Substitutions in a minibinder against a PadR family regulator

The target is a PadR family transcriptional regulator from Paraburkholderia: MHAIVHALSLTGPVKADKSLSSHIDLTILAALDKQPMHGYALIAHLREVSDGLFDFPEGTIYPVLHALEQKGFVESDWEIGESGRKRRSYSITAAGKTELAGKAARWAQFSKAIDRFLRAAKVPKKA

The starting binder has three helices: SKEDLEEIYDDFYDFYEDLSSANDGDSRKILRTFRKVRKMLDNAKDDDDLEKIAALLVKLARQIKKFVKAEDKLIDSSS

Predicted complex (target, then binder):
Amino acid sequence: MHAIVHALSLTGPVKADKSLSSHIDLTILAALDKQPMHGYALIAHLREVSDGLFDFPEGTIYPVLHALEQKGFVESDWEIGESGRKRRSYSITAAGKTELAGKAARWAQFSKAIDRFLRAAKVPKKA
Amino acid sequence: SKEDLEEIYDDFYDFYEDLSSANDGDSRKILRTFRKVRKMLDNAKDDDDLEKIAALLVKLARQIKKFVKAEDKLIDSSS
Repeated sequence: MHAIVHALSLTGPVKADKSLSSHIDLTILAALDKQPMHGYALIAHLREVSDGLFDFPEGTIYPVLHALEQKGFVESDWEIGESGRKRRSYSITAAGKTELAGKAARWAQFSKAIDRFLRAAKVPKKA
Repeated sequence: SKEDLEEIYDDFYDFYEDLSSANDGDSRKILRTFRKVRKMLDNAKDDDDLEKIAALLVKLARQIKKFVKAEDKLIDSSS
């Protein structure tokens, strides 16, 4: 057990990286990198591809989209929906693609740390 | 050590807190597990207690791995 704890502690200072560390940002940018979507389609898409793990309510996803737009990582345009009402379509910007790449690299480091922790947990302990 | 397990708990909790607003499915069950770990950390007295806490952290890591796999699939499907 101490080896498991020690191995995980080598992932670096997780506490210090809090400013833009939301996993939701990465999820949204990755989805919009495929194609532009209006917000409702984005919510449904993320739920479907993740088998319900990424189940973002409107009250969560729209503030994040707004923040990403303010930072210049996402842009929006109005479209006419099926009902004739306007809907905002969101797309990733060039700056957003750069941000996505940085976030994906940090995510890969975290993913490796979790894998190391789980592998260490499978080793029999004879202490 | 207890301190090492508390650091892992804090790291997992910070990660999960970011996810919990996005996942209504299993969030109640996962949150119960975090609360159990927090209580056990507060009351831990010996190495047997710490071993039980580590086992629960392994359970949490497996749950976090589910989200990691889902995100990896999303990123890979964009290629």

Binder helices 1 and 3 cover a largely hydrophobic site, running from the target's Phe117, Ile114, Phe110 and Trp107 past His23 and Thr27 to Leu46, Val49 and Phe54. All structures and binding changes here are computed, not measured.

The first variant is S1G+D4E+S21T. Binder Ser1 and Asp4 have no steady contacts, and Ser21 grazes target Thr60. Adding these substitutions should leave binding about the same, so the start remains the working design. Glu4 reaches target Ser9 and Thr21 brushes Ile24, apparently too peripheral to matter.

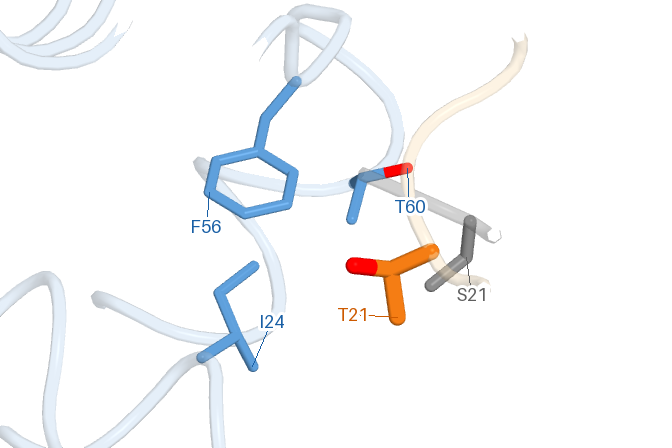
S21T near target Ile24, Phe56 and Thr60, with the old side chain gray, the new orange and target residues blue. The close-ups each come from a single predicted structure, whose polar contacts are dashed; a bond that most other predictions lack is treated as absent in the text.

L5A+L57D replaces binder Leu5, which has no steady partner, and Leu57, which skims target Phe117. Prediction places it far below the working design. No reliable pose emerges, perhaps because a charge beside the aromatic ring is costly or the binder's own packing suffers.

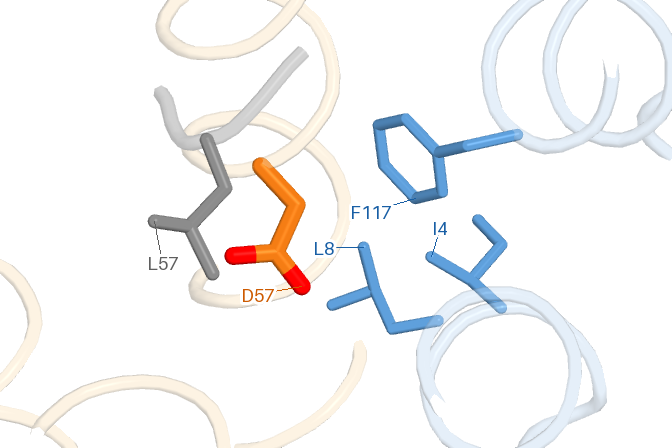
L57D near target Ile4, Leu8 and Phe117.

In A22S+E71Q+L74I, binder loop residue Ala22 starts against target Ile24 and Phe56. On helix 3, Glu71 hydrogen-bonds to target Thr27, and Leu74 meets Leu46 and Val49. The variant is predicted to bind about as well as the working design and is not kept. Ile74 touches more of the target, Ser22 loosens and Gln71 bonds to the target's His23 backbone instead, so gains and losses may cancel.

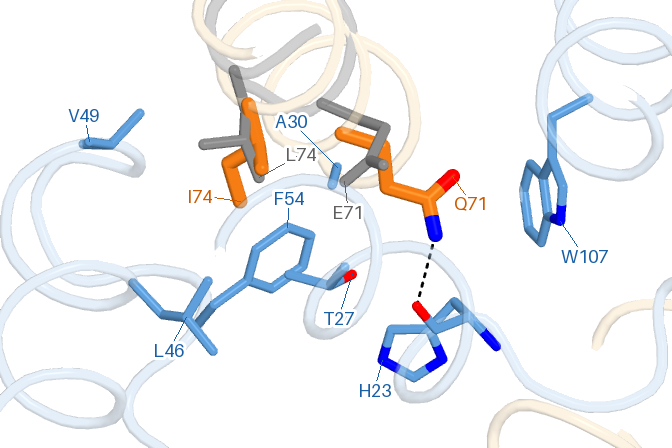
L74I and E71Q among target His23, Thr27, Leu46 and Phe54.

A70G+K73E changes binder Ala70, resting on target Ser50 and Phe54, and Lys73, just reaching Val49. With it in place, predicted engagement is far worse. The pose is uncertain; glycine may loosen helix 3, though the charge reversal could also contribute.

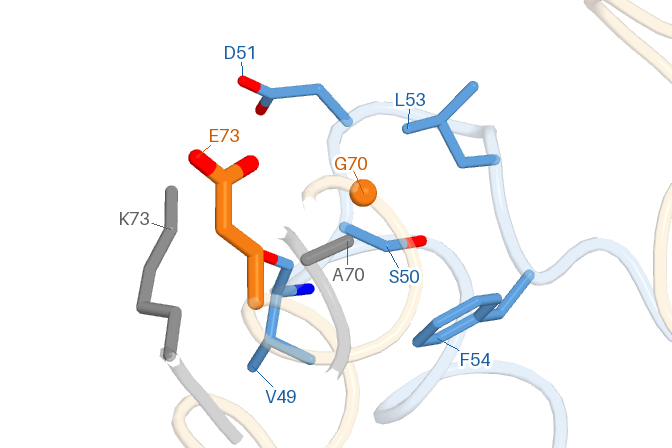
A70G and K73E overlaid on the working design's pose, near target Val49, Ser50 and Phe54.

D4L+A70P+L74W alters the binder's unengaged Asp4 and the same Ala70 and Leu74. The expected outcome is a large loss. No dependable complex is found, plausibly because proline disrupts the helix or tryptophan crowds the site.

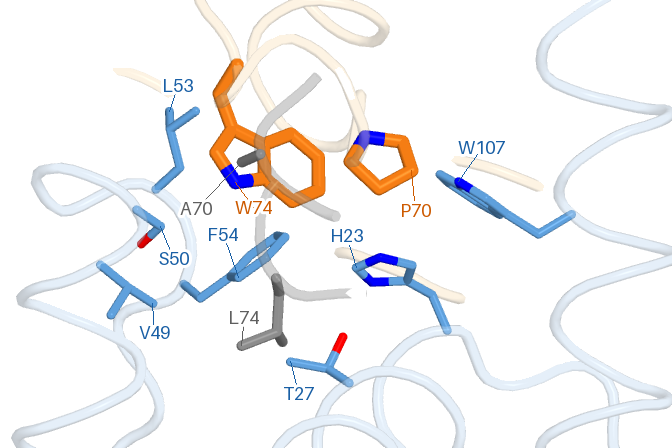
L74W and A70P overlaid on the working design's pose, near target Thr27, Val49 and Phe54.

A22L+N23Q changes binder Ala22, beside target Ile24 and Phe56, and Asn23, lightly touching Leu53 and Asp55. The modelled complex strengthens, and this becomes the working design. Leu22 lies against target Phe56 and Gln23 reaches Pro57, suggesting that longer side chains fit the target's loop better.

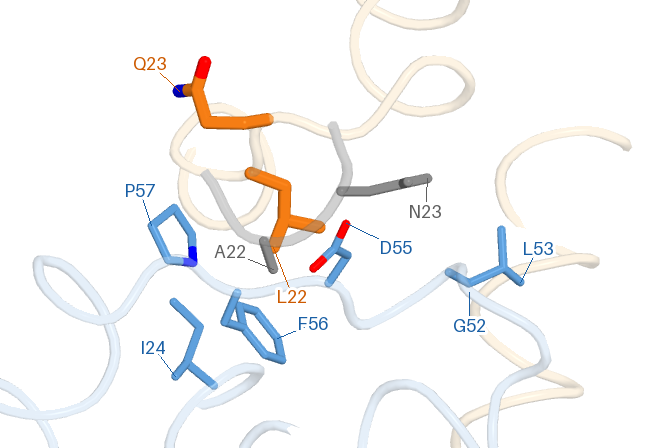
A22L and N23Q beside target Asp55, Phe56 and Pro57.

In D11F+E71Q, binder Asp11 starts out bonded to the target's Val14 backbone, and Glu71 to Thr27. Adding the pair should weaken binding. Phe11 shifts to target Phe110 and Ala113, giving up its bond, while Gln71 keeps one to Thr27. The added hydrophobic contact may not repay the lost polar ones.

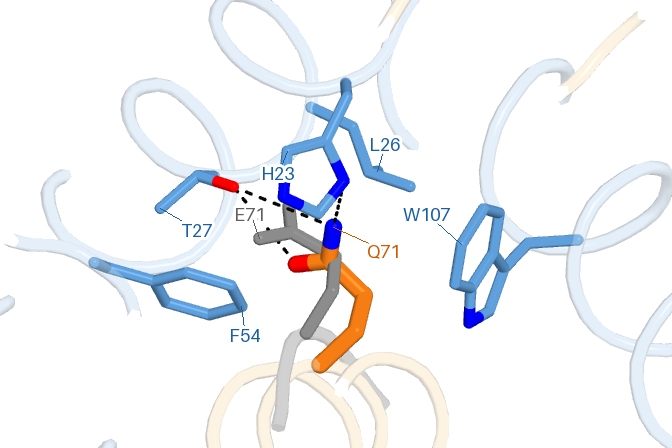
E71Q among target His23, Thr27, Phe54 and Trp107.

D24S+E71Q+S77N pairs that Glu71 substitution with changes to binder Asp24, grazing target Gly52 and Leu53, and Ser77, grazing Lys34. Prediction puts it above the working design, which it replaces. Ser24 settles against target Leu53, Gln71 bonds to both Thr27 and the His23 backbone, and Asn77 has no steady partner. Shedding charge near hydrophobic residues may help, but E71Q has now accompanied a tie, a loss and a gain, so its own effect is unresolved.

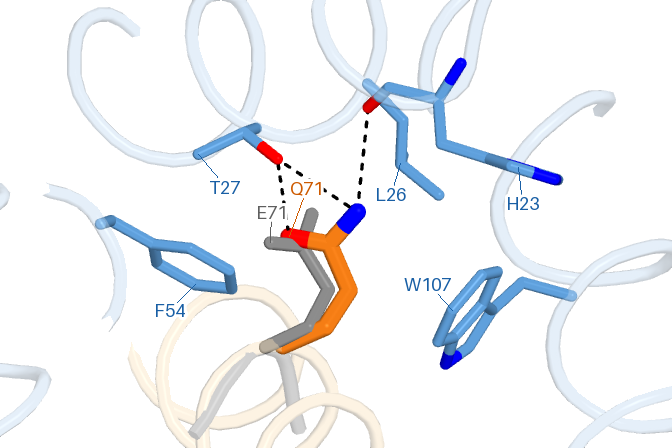
E71Q with target His23, Leu26, Thr27 and Trp107.

D14E+D72Y+S79R replaces binder Asp14, against target Lys18; Asp72, bonded to Trp107 and Ser111; and Ser79, whose backbone bonds to Asp33. This variant is predicted to be a far weaker binder. Tyr72 merely rests on target Ala108 and the other two disengage, so lost hydrogen bonds are a likely cause.

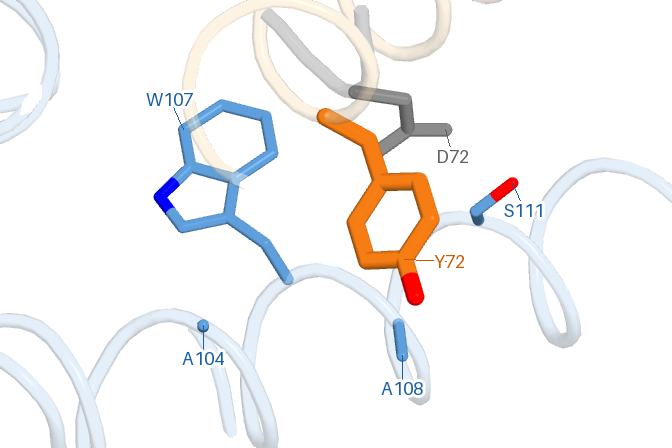
D72Y near target Trp107, Ala108 and Ser111.

I30V+I64L+L74I changes binder Ile30, off the interface in helix 2; Leu74, against target Leu46, Val49 and Phe54; and Ile64, against Phe110 and Ile114. With these in place, the target is expected to be engaged better, and the working design adopts them. Leu64 keeps its partners and Ile74 adds target Ala30. Binder Asp14 also gains a bond to target His23, and binder Phe15 reaches target Phe54, suggesting that small shape changes reseat helix 1.

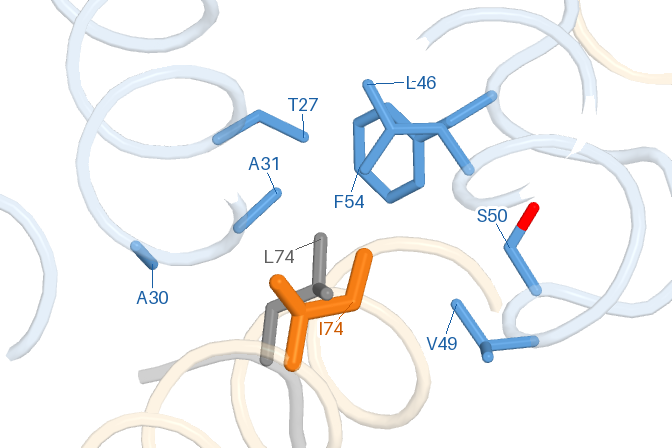
L74I among target Ala30, Leu46, Val49 and Phe54.

F67Y+Q71N+D72L alters binder Phe67, on target Leu53 and Phe54; Gln71, bonded to His23 and Thr27; and Asp72, bonded to Trp107. The computed outcome is a large loss. Tyr67 loses target Phe54, and neither Asn71 nor Leu72 makes a hydrogen bond. Asparagine is probably too short to reach glutamine's partners.

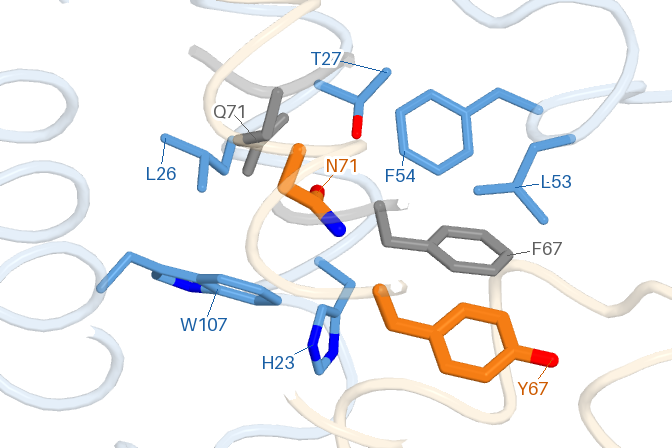
Q71N and F67Y near target His23, Thr27, Leu53 and Phe54.

Q71M+D72E+I74V revisits the binder's hydrogen-bonding Gln71 and Asp72, along with Ile74 in its hydrophobic pocket. The predicted complex weakens. Met71 preserves the packing without the bonds, Glu72 switches to target Ser111, and Val74 loses Ala30 and Val49, probably underfilling the pocket.

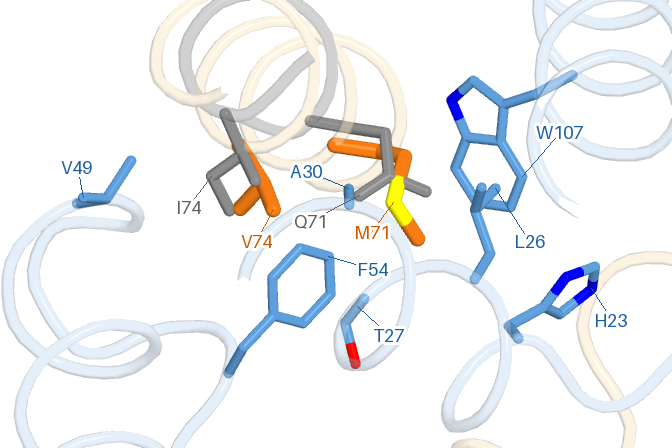
Q71M and I74V near target Thr27, Ala30, Val49 and Phe54.

L64I+Q71M+I74L replaces the same Gln71 and restores the original residues at binder positions 64, by target Phe110 and Ile114, and 74, by Leu46 and Val49. Binding should be weaker. Ile64 keeps its partners, Leu74 trades target Phe54 for Thr27, and Met71 again makes no hydrogen bonds. Both methionine variants suggest that packing alone is insufficient here, though neither isolates it.

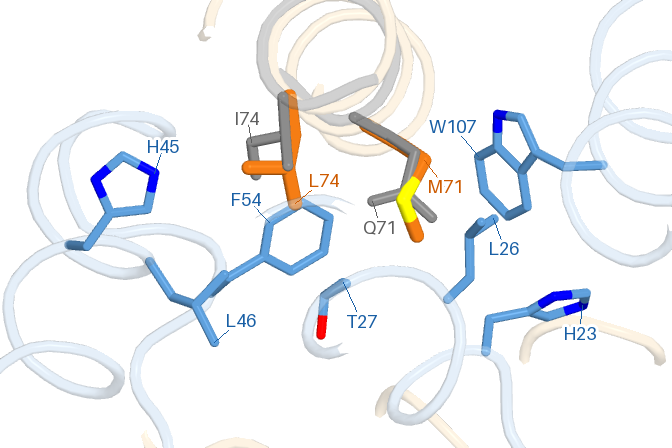
Q71M and I74L near target Thr27, Leu46, Phe54 and Trp107.

L22I+Q23R+Q71P changes binder Leu22, on target Phe54 and Phe56; Gln23, bonded to Asp55; and Gln71, bonded to His23 and Thr27. Modelling places it far below the working design. No trustworthy pose results. Proline within helix 3 is the obvious suspect, though the loop substitutions may contribute.

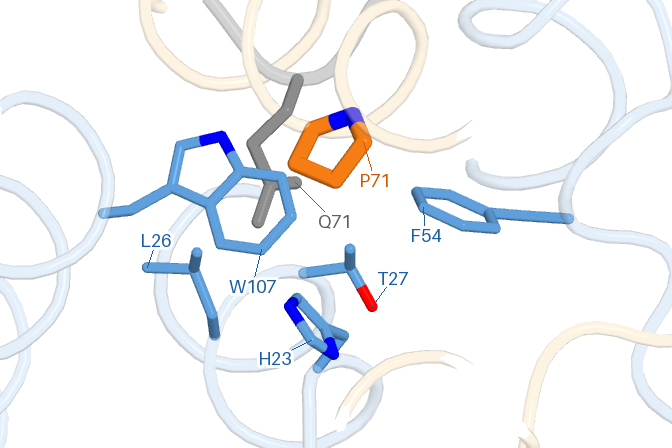
Q71P near target His23, Thr27, Phe54 and Trp107.

In F15Q+E17Y, binder Phe15 starts among target His23, Phe54, Trp107 and Phe110, while Glu17 has no steady contact. The variant is predicted to bind more weakly. Gln15 retains target Phe110 and bonds through its backbone to His23, but loses Phe54 and Trp107, and Tyr17 stays unengaged. The missing ring probably explains the loss.

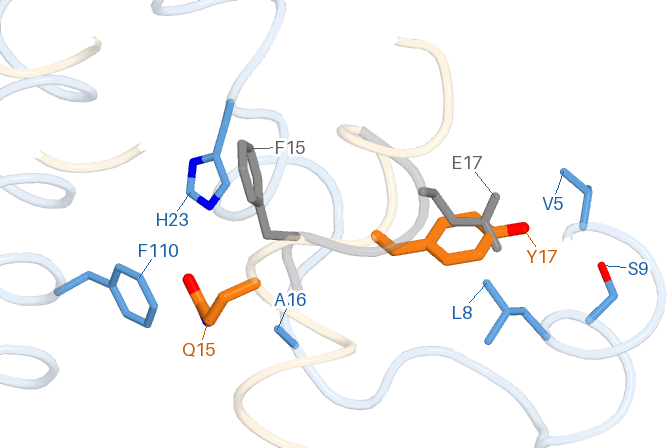
F15Q and E17Y near target His23 and Phe110, with the old binder overlaid on the new pose.

F12L+F67M replaces binder Phe12, against target Ile114 and Phe117, and Phe67, against Leu53 and Phe54. With both in place, predicted engagement is worse. The pose shifts, with Leu12 keeping only target Phe117 and Met67 only Leu53, which suggests that the rings help seat the binder.

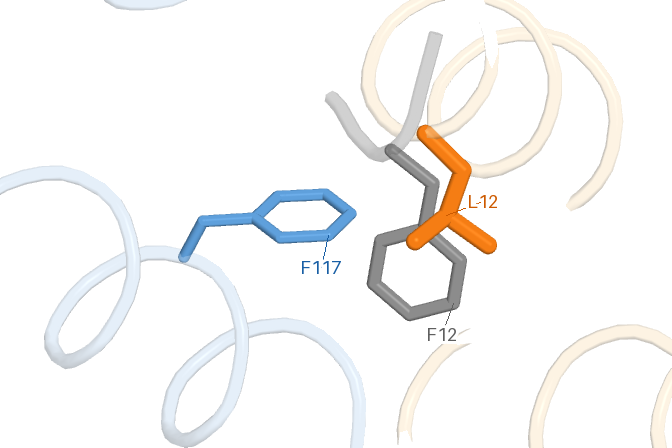
F12L beside target Phe117, with the old binder overlaid on the new pose.

The best design carries A22L+N23Q+D24S+I30V+I64L+E71Q+L74I+S77N. It has a confidently modelled interface and is predicted to bind far better than the start: SKEDLEEIYDDFYDFYEDLSSLQSGDSRKVLRTFRKVRKMLDNAKDDDDLEKIAALLVKLARQLKKFVKAQDKIIDNSS

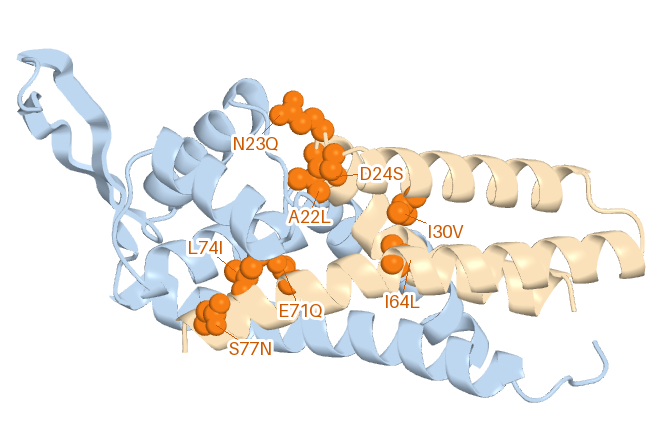
The final complex, with the target pale blue, the binder pale orange and side chains that differ from the start as orange spheres.

The predictions favor broad hydrophobic coverage with a few well-placed hydrogen bonds, though no substitution is tested alone. The binder's phenylalanines at 12, 15 and 67 suit the target's Phe117, Phe110, Trp107 and Phe54. Binder Leu64 covers target Phe110 and Ile114, and Ile74 fills the pocket by Ala30, Leu46 and Val49. Binder Leu22, Gln23 and Ser24 fit the target's loop from Leu53 to Pro57.

Binder position 71 appears to want a side chain that is long and polar enough to bond to target Thr27, as glutamine is. The favored design also pairs binder Asp72 with target Trp107, Asp14 with His23, and Lys65 in a salt bridge with Asp115. The predictions argue against proline or glycine in helix 3, a charge at binder position 57, replacing the interface phenylalanines, and trading hydrogen bonds for hydrophobic bulk.